The target is an ABM domain-containing protein from Pseudomonadota. Its binding site spans a helical surface, neighboring loops and part of a strand.

Target sequence: MSDALEKRLLTLVEPTRLEQGAMQYHVHRDRYNLNLFVFYEVWRSKEDLENHLKQPYIQSFLKDRLSYIEGDMEITWLSMASSHPS

Starting 92-residue minibinder: SEFEEQKNKIRERQGGGPLPPKKFQRLFQRLVYLTTMVKDTKDEKEREKYKKELREVMEELEKEVAKKSPKERKQYERIMKYLFEFAEEALQ

Structure prediction before any mutation:
């Protein structure tokens, strides 16, 4: 199940990176709990992220993930304290 | 803008190049959506409709990529390979 989930999450990466508002989009698998995945994302604005979440390809994934995932996704909003990489 | 410049730099380091036209962006996003619908739709008639639409999107992507220079086609190579494998799995 976790390997199938990883493959499914990876299908979101490149299409998301093509969105104008997405600067960075990375999927991580925890090194110790192999059932835990963490996204690192940098968006131009909160509105861009909200629009991303409304996209049909994201909405269909969110519906589909209920067959893979226990519990809800947790979202933490952060301000980037360091500069963007050059 | 500053955001766009930084995004372009990140894409260059990852081998991606400039952002494609929005038509490409929408086709790739639609491919992922349709693939998911093929896998998840239980009604045979609706599933066959999604399969037809998925094949049409794949053909359009191949046509559009074929118009690009060899250098430009290389920029799409990774996304094309990965997403087409996902789609082909669903079409089987």
């Amino acid at each position: 199940m976790s390997d199938a989930l990883e493959k499914r999450l990876l299908t979101l990466v490149e299409p998301t990176r093509l969105e104008q508002g997405a600067m960075q989009y990375h999927v991580h698998r925890d090194r110790y709990n192999l059932n835990l995945f963490v996204f690192y994302e940098v968006w131009r604005s909160k509105e861009d992220l909200e629009n991303h979440l409304k996209q049909p390809y994201i909405q269909s994934f969110l519906k589909d993930r209920l067959s893979y995932i226990e519990g809800d996704m947790e979202i933490t909003w952060l301000s980037m304290a360091s500069s963007h990489p050059s | 803008s500053e955001f766009e410049e930084q995004k372009n730099k990140i894409r260059e380091r990852q081998g991606g190049g400039p952002l494609p036209p929005k038509k490409f962006q929408r086709l790739f996003q639609r491919l992922v959506y349709l693939t998911t619908m093929v896998k998840d739709t239980k009604d045979e008639k609706e599933r066959e409709k999604y399969k037809k639409e998925l094949r049409e999107v794949m053909e359009e992507l191949e046509k559009e990529v074929a118009k690009k220079s060899p250098k430009e086609r290389k920029q799409y190579e990774r996304i094309m390979k990965y997403l087409f494998e996902f789609a082909e799995e669903a079409l089987q």

Initially, binder helix 1 lies against the loop and strand around target M23, helix 2 runs from target L18 to target D64, and helix 4 covers the region around target T11. Residues belong to the binder unless labeled as the target's. All structures and binding outcomes are computational predictions, not measurements. Each design mutates the best one so far, called the working design, and is compared with it.

## Design 1: Q14E

Q14, in helix 1, only grazes target R17 and H26. Mutating it to glutamate is predicted to be harmful, and the starting design stays. The variant has no reliable bound pose, and the sparse original contacts do not explain the loss.

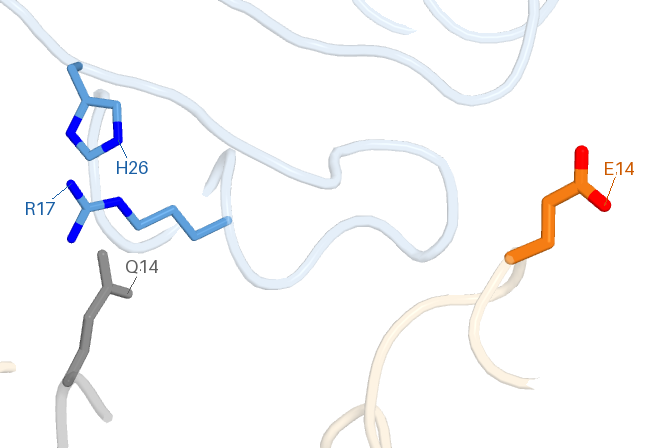
Q14E overlaid on the earlier pose, with the old side chain gray, the new one orange, and target R17 and H26 blue. These views use one predicted model apiece and draw its polar contacts as dashes; the description keeps to bonds found in a majority of the models.

## Design 2: R13A

R13, in helix 1, hydrogen-bonds to the backbone of target S86. Alanine is predicted to be helpful and enters the working design. A13 makes no stable contact, but the binder shifts: R11 forms a salt bridge with target E14, which F28 now also touches, while Q25 loses its hydrogen bond to target L18. Releasing the target's C-terminus may allow a better fit elsewhere.

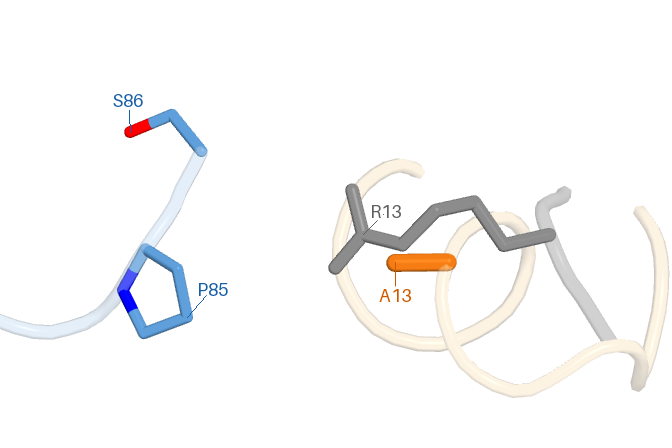
R13A beside target P85 and S86.

## Design 3: R11Q/F28Y/T36Q/I79N

R11 pairs with target E14, against which I79 of helix 4 also rests. In helix 2, F28 contacts target E14, P15 and L18, and T36 contacts target P56 and Y57. The combination is predicted to be very harmful and is discarded. No dependable pose emerges. Added polarity at the packing positions may be responsible, although no mutation is isolated.

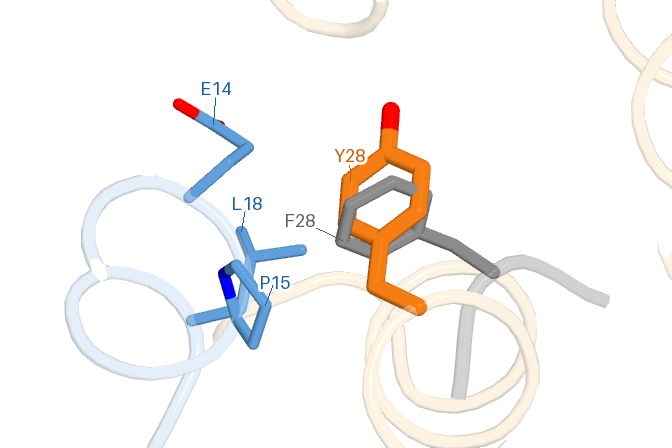
F28Y with target E14, P15 and L18.

## Design 4: F3Q/I79V/Y82R/F86A

F3, in helix 1, leans on target R44. Along helix 4, I79 meets target E14, Y82 meets target L10 and T11, and F86 meets target R8 and T11. These mutations are predicted to be harmful and are dropped. The binder cannot be placed confidently, perhaps because helix 4 loses nonpolar surface and gains a positive charge near basic target residues.

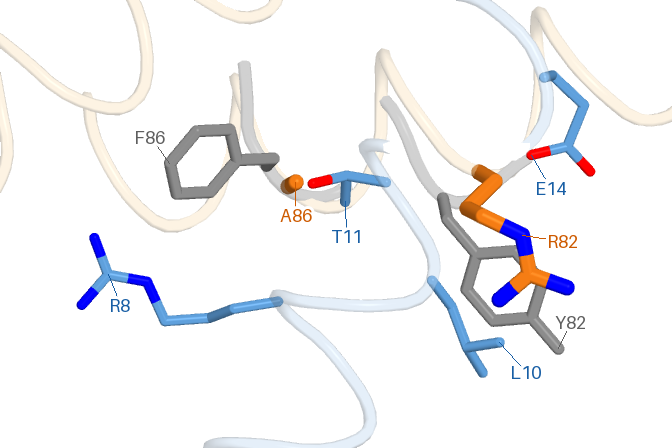
Y82R/F86A with target R8, L10, T11 and E14.

## Design 5: F3P/Q14N/K39R/I79A

F3 touches target R44, Q14 hydrogen-bonds to target H26, K39 in helix 2 pairs with target D64, and I79 touches target E14. Predicted to be very harmful, this set is rejected. Its binding mode is uncertain. Proline could disturb helix 1, and the shorter N14 and A79 may fall short of their partners.

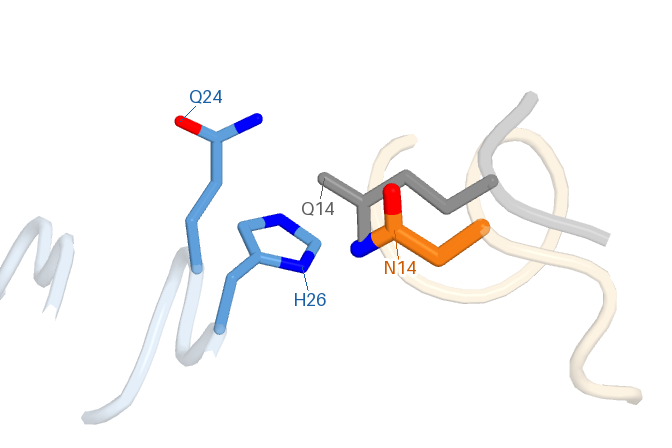
Q14N with target Q24 and H26.

## Design 6: F86Q

The ring of F86 lies against target R8 and T11. Glutamine here is predicted to be harmful, so phenylalanine stays. Q86 reaches target T11 but not target R8, and helix 1 loses its links to target E14 and H26, despite some new packing elsewhere. Position 86 probably prefers a nonpolar side chain.

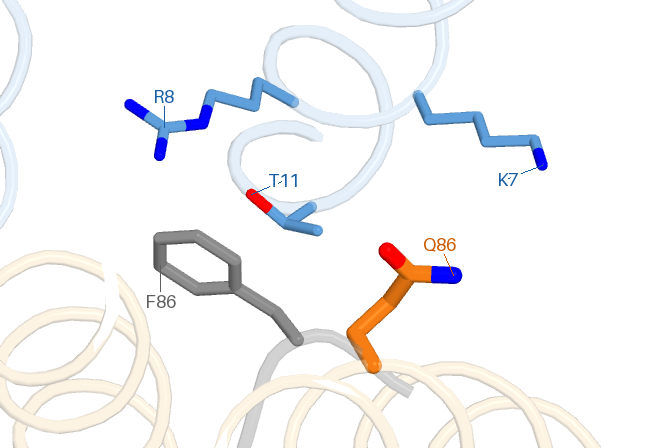
F86Q with target K7, R8 and T11.

## Design 7: F28A/K39M/D40E/I79K

F28 covers target E14, P15 and L18, and I79 adjoins target E14. Late in helix 2, K39 pairs with target D64 and D40 hydrogen-bonds to target S60. Together the mutations are predicted to be strongly harmful, and none is kept. No credible complex is obtained. Removing an aromatic ring, removing a salt bridge and charging a packing position could each contribute.

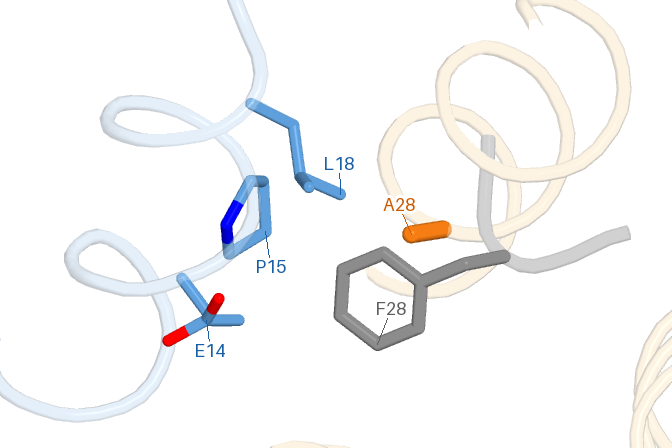
F28A with target E14, P15 and L18.

## Design 8: K39R

K39 forms a salt bridge with target D64. Arginine is predicted to be harmless but brings no gain, leaving the working design unchanged. R39 preserves the bridge while approaching the similarly charged target R8. Either basic residue appears adequate, which suggests that K39R alone does not account for design 5.

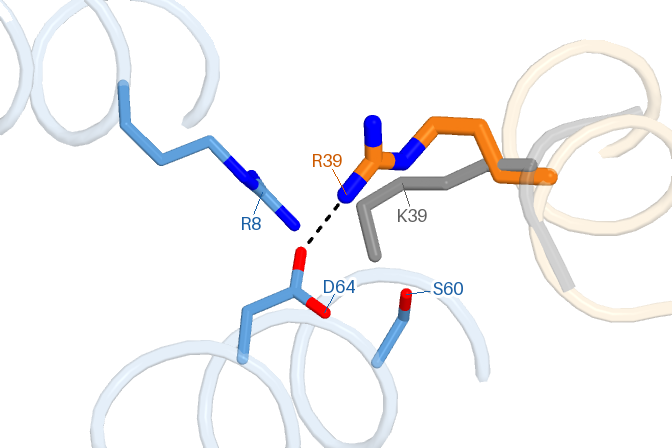
K39R with target R8, S60 and D64.

## Design 9: G16L

G16, in the loop after helix 1, has no persistent target contact. Leucine is predicted to be helpful and is carried forward. L16 settles against target R17 and Q14 gains a hydrogen bond to target Q24, although R11 loses its salt bridge. The benefit plausibly comes from leucine covering the aliphatic part of the target arginine.

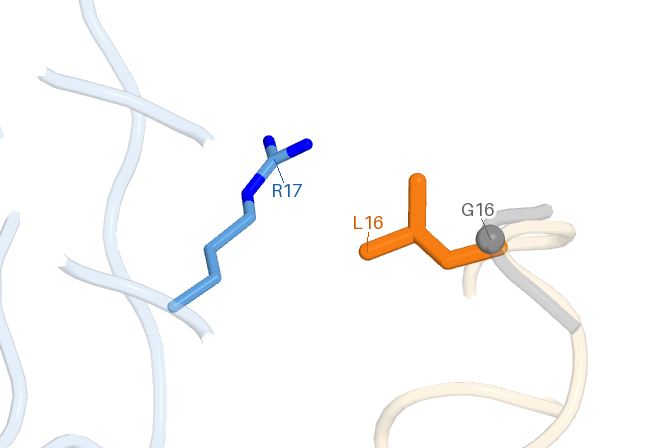
G16L beside target R17.

## Design 10: K7R/I10F/D40S/R78F

In helix 1, K7 hydrogen-bonds to the backbone of target R17, E19 and A22, and I10 touches target Q24. D40 engages target S60 and K63, while R78 in helix 4 skims target E14. The set is predicted to be harmful and is not adopted.

In a shifted pose, R7 bonds to the backbone of target Q20 instead, and S40 only brushes target D64. F10 contacts target Q24 and H26, F78 contacts target E14, and Q14 loses its hydrogen bonds. The added aromatic packing seems not to repay the lost polar interactions.

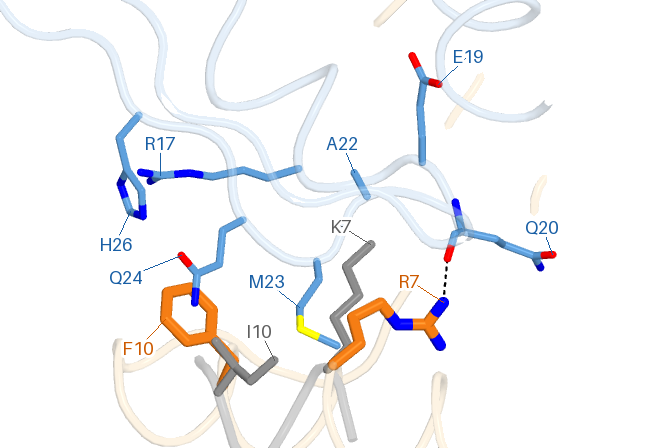
K7R/I10F with target R17, E19, Q20, A22, Q24 and H26.

## Design 11: Q14E

Q14 now hydrogen-bonds to target Q24 and H26. In this background, glutamate is predicted to be harmless, with no clear benefit, and glutamine stays. Binder E14 retains both partners and adds packing against target Q24. The contrast with design 1 suggests that the charge is tolerated once the position has hydrogen-bonding partners.

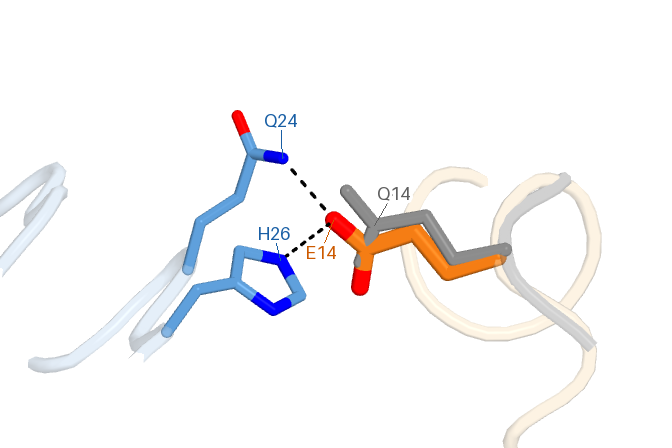
Q14E with target Q24 and H26.

## Design 12: F3L/Q25A/T36N/Y82L

F3 contacts target R44, and Q25 in helix 2 grazes target L18. T36 rests on target P56 and Y57, and Y82 on target L10 and T11. This combination is predicted to be very harmful and is set aside.

L3 adds contacts with target Q20 and M23, A25 meets target L18, and L82 keeps the tyrosine's partners. N36 hydrogen-bonds to target R8, S60 and the Y57 backbone. However, F28 loses target E14 and P15, and Q14 loses target Q24. Those losses may outweigh the gains, but the contacts give no firm explanation.

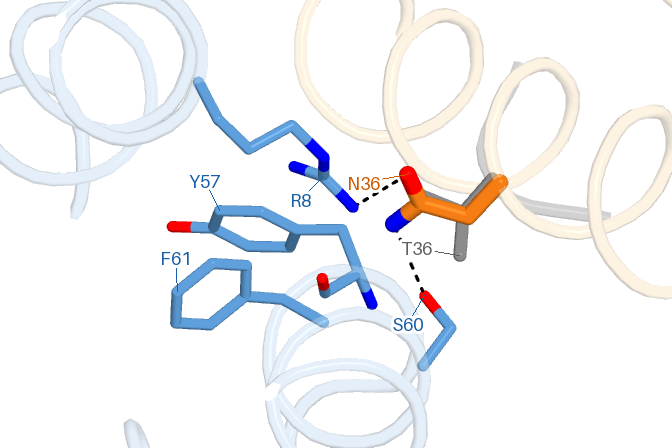
T36N with target R8, Y57, S60 and F61, the earlier binder overlaid on the new pose.

## Design 13: V32F

V32, in helix 2, sits against target P15 and Y57. Phenylalanine is predicted to be strongly harmful, so valine remains. F32 keeps those partners and extends to target T11 and L12. The added contacts do not explain the result, though the ring may crowd a space better suited to valine.

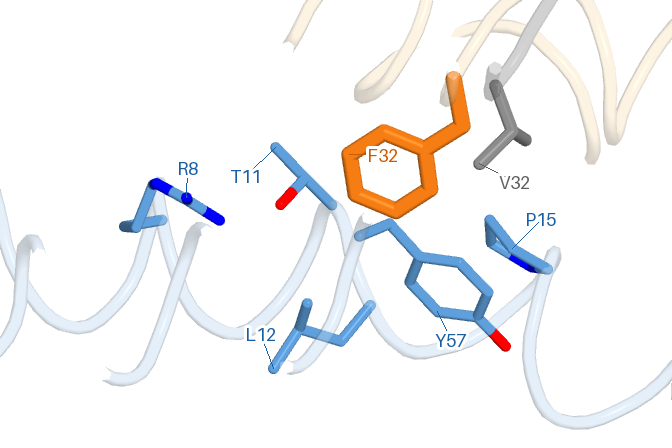
V32F with target R8, T11, L12, P15 and Y57.

## Design 14: F3E/K39R/K49E/L83S

F3 touches target R44, and K39 pairs with target D64 near target R8. K49 in helix 3 has no lasting contact, while L83 in helix 4 meets target T11 and P15. The set is predicted to be helpful and becomes the working design.

E3 forms a salt bridge with target R44 and a hydrogen bond to target Q20. R39 keeps the lysine's interactions, E49 remains off the interface, and S83 largely withdraws. The new charge pair is a plausible source of the gain, but is not tested alone.

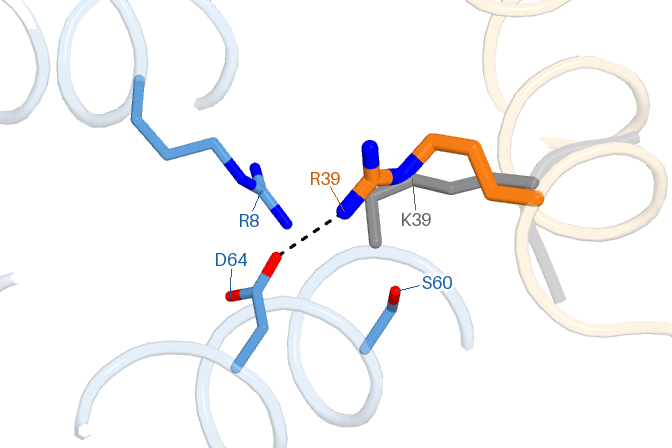
K39R near target R8, S60 and D64.

## Design 15: Q6E/Q14E/E85W/F86L

In helix 1, Q6 lacks a stable contact, while Q14 engages target M23, Q24 and H26. In helix 4, E85 brushes target K7 and F86 covers target R8 and T11. Jointly these mutations are predicted to be helpful, and all are retained.

E6 pairs with target R44 and touches target M23, while binder E14 hydrogen-bonds to target Q24 and H26. W85 lies against target K7 and T11, and L86 against target T11. Charge complementarity and the broad tryptophan surface may both contribute, but their effects cannot be separated.

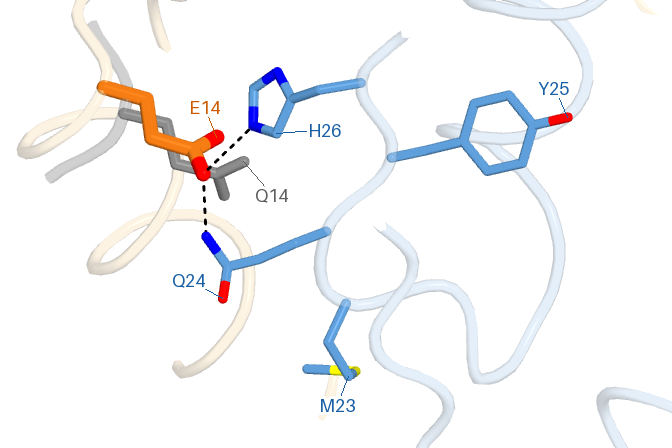
Q14E with target M23, Q24, Y25 and H26.

## Design 16: E14D/L19I/F28Y/I79V

Binder E14 bonds to target Q24 and H26, and loop residue L19 skims target L18. F28 contacts target E14, P15 and L18, and I79 contacts target E14. The mutations are predicted to be very harmful and are discarded. No reliable pose remains. Although each change is conservative, shorter side chains at 14 and 79 or a hydroxyl at 28 could spoil a close fit.

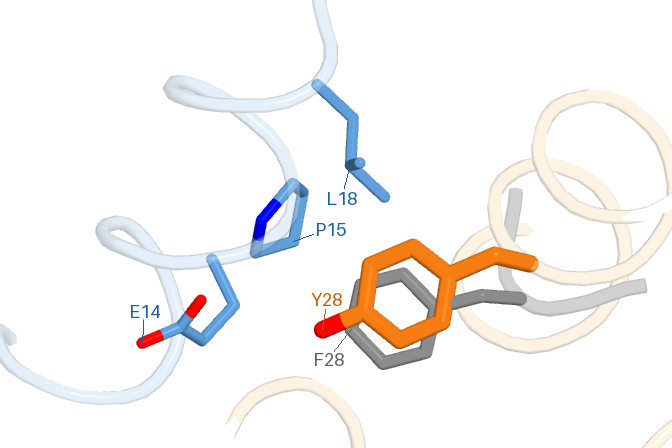
F28Y near target E14, P15 and L18.

## Final design and target preferences

Design 15 is the best overall and is predicted to bind far better than the start, with a confidently modeled interface. It carries F3E/Q6E/R13A/Q14E/G16L/K39R/K49E/L83S/E85W/F86L.

Final sequence: SEEEEEKNKIREAEGLGPLPPKKFQRLFQRLVYLTTMVRDTKDEKEREEYKKELREVMEELEKEVAKKSPKERKQYERIMKYSFWLAEEALQ

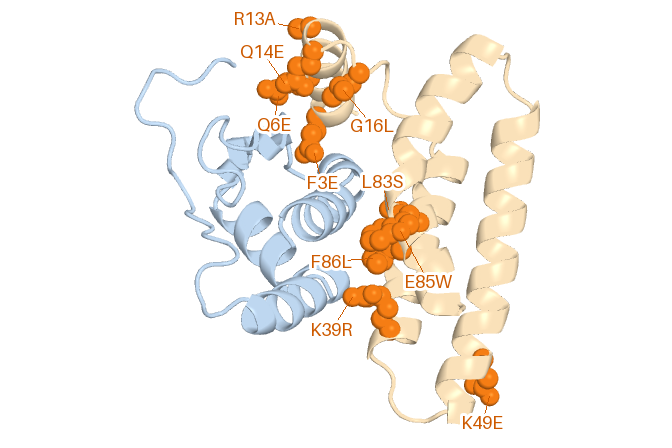
The final complex, with the target pale blue, the binder pale orange, and side chains that differ from the start as orange spheres.

The predictions favor a largely nonpolar center: F28 and I79 around target E14, with F28 extending to target P15 and L18, and compact V32 and T36 against target Y57. Aromatic or aliphatic side chains at 82, 85 and 86 cover target T11. Alanine at 13 and leucine at 16, the latter against target R17, are each predicted to help as single mutations.

At the edges, the favored design is polar. Acidic residues at 3 and 6 face target R44, and K7 bonds to the backbone of target R17 and E19. Glutamine or glutamate at 14 reaches target Q24 and H26, lysine or arginine at 39 pairs with target D64, and D40 bonds to target S60.

The predictions disfavor a bulky ring at 32, glutamine at 86, and glutamate at 14 before that position has polar partners. Replacing F28 or I79, or shortening residue 14, also appears risky, although that evidence comes only from combined mutations.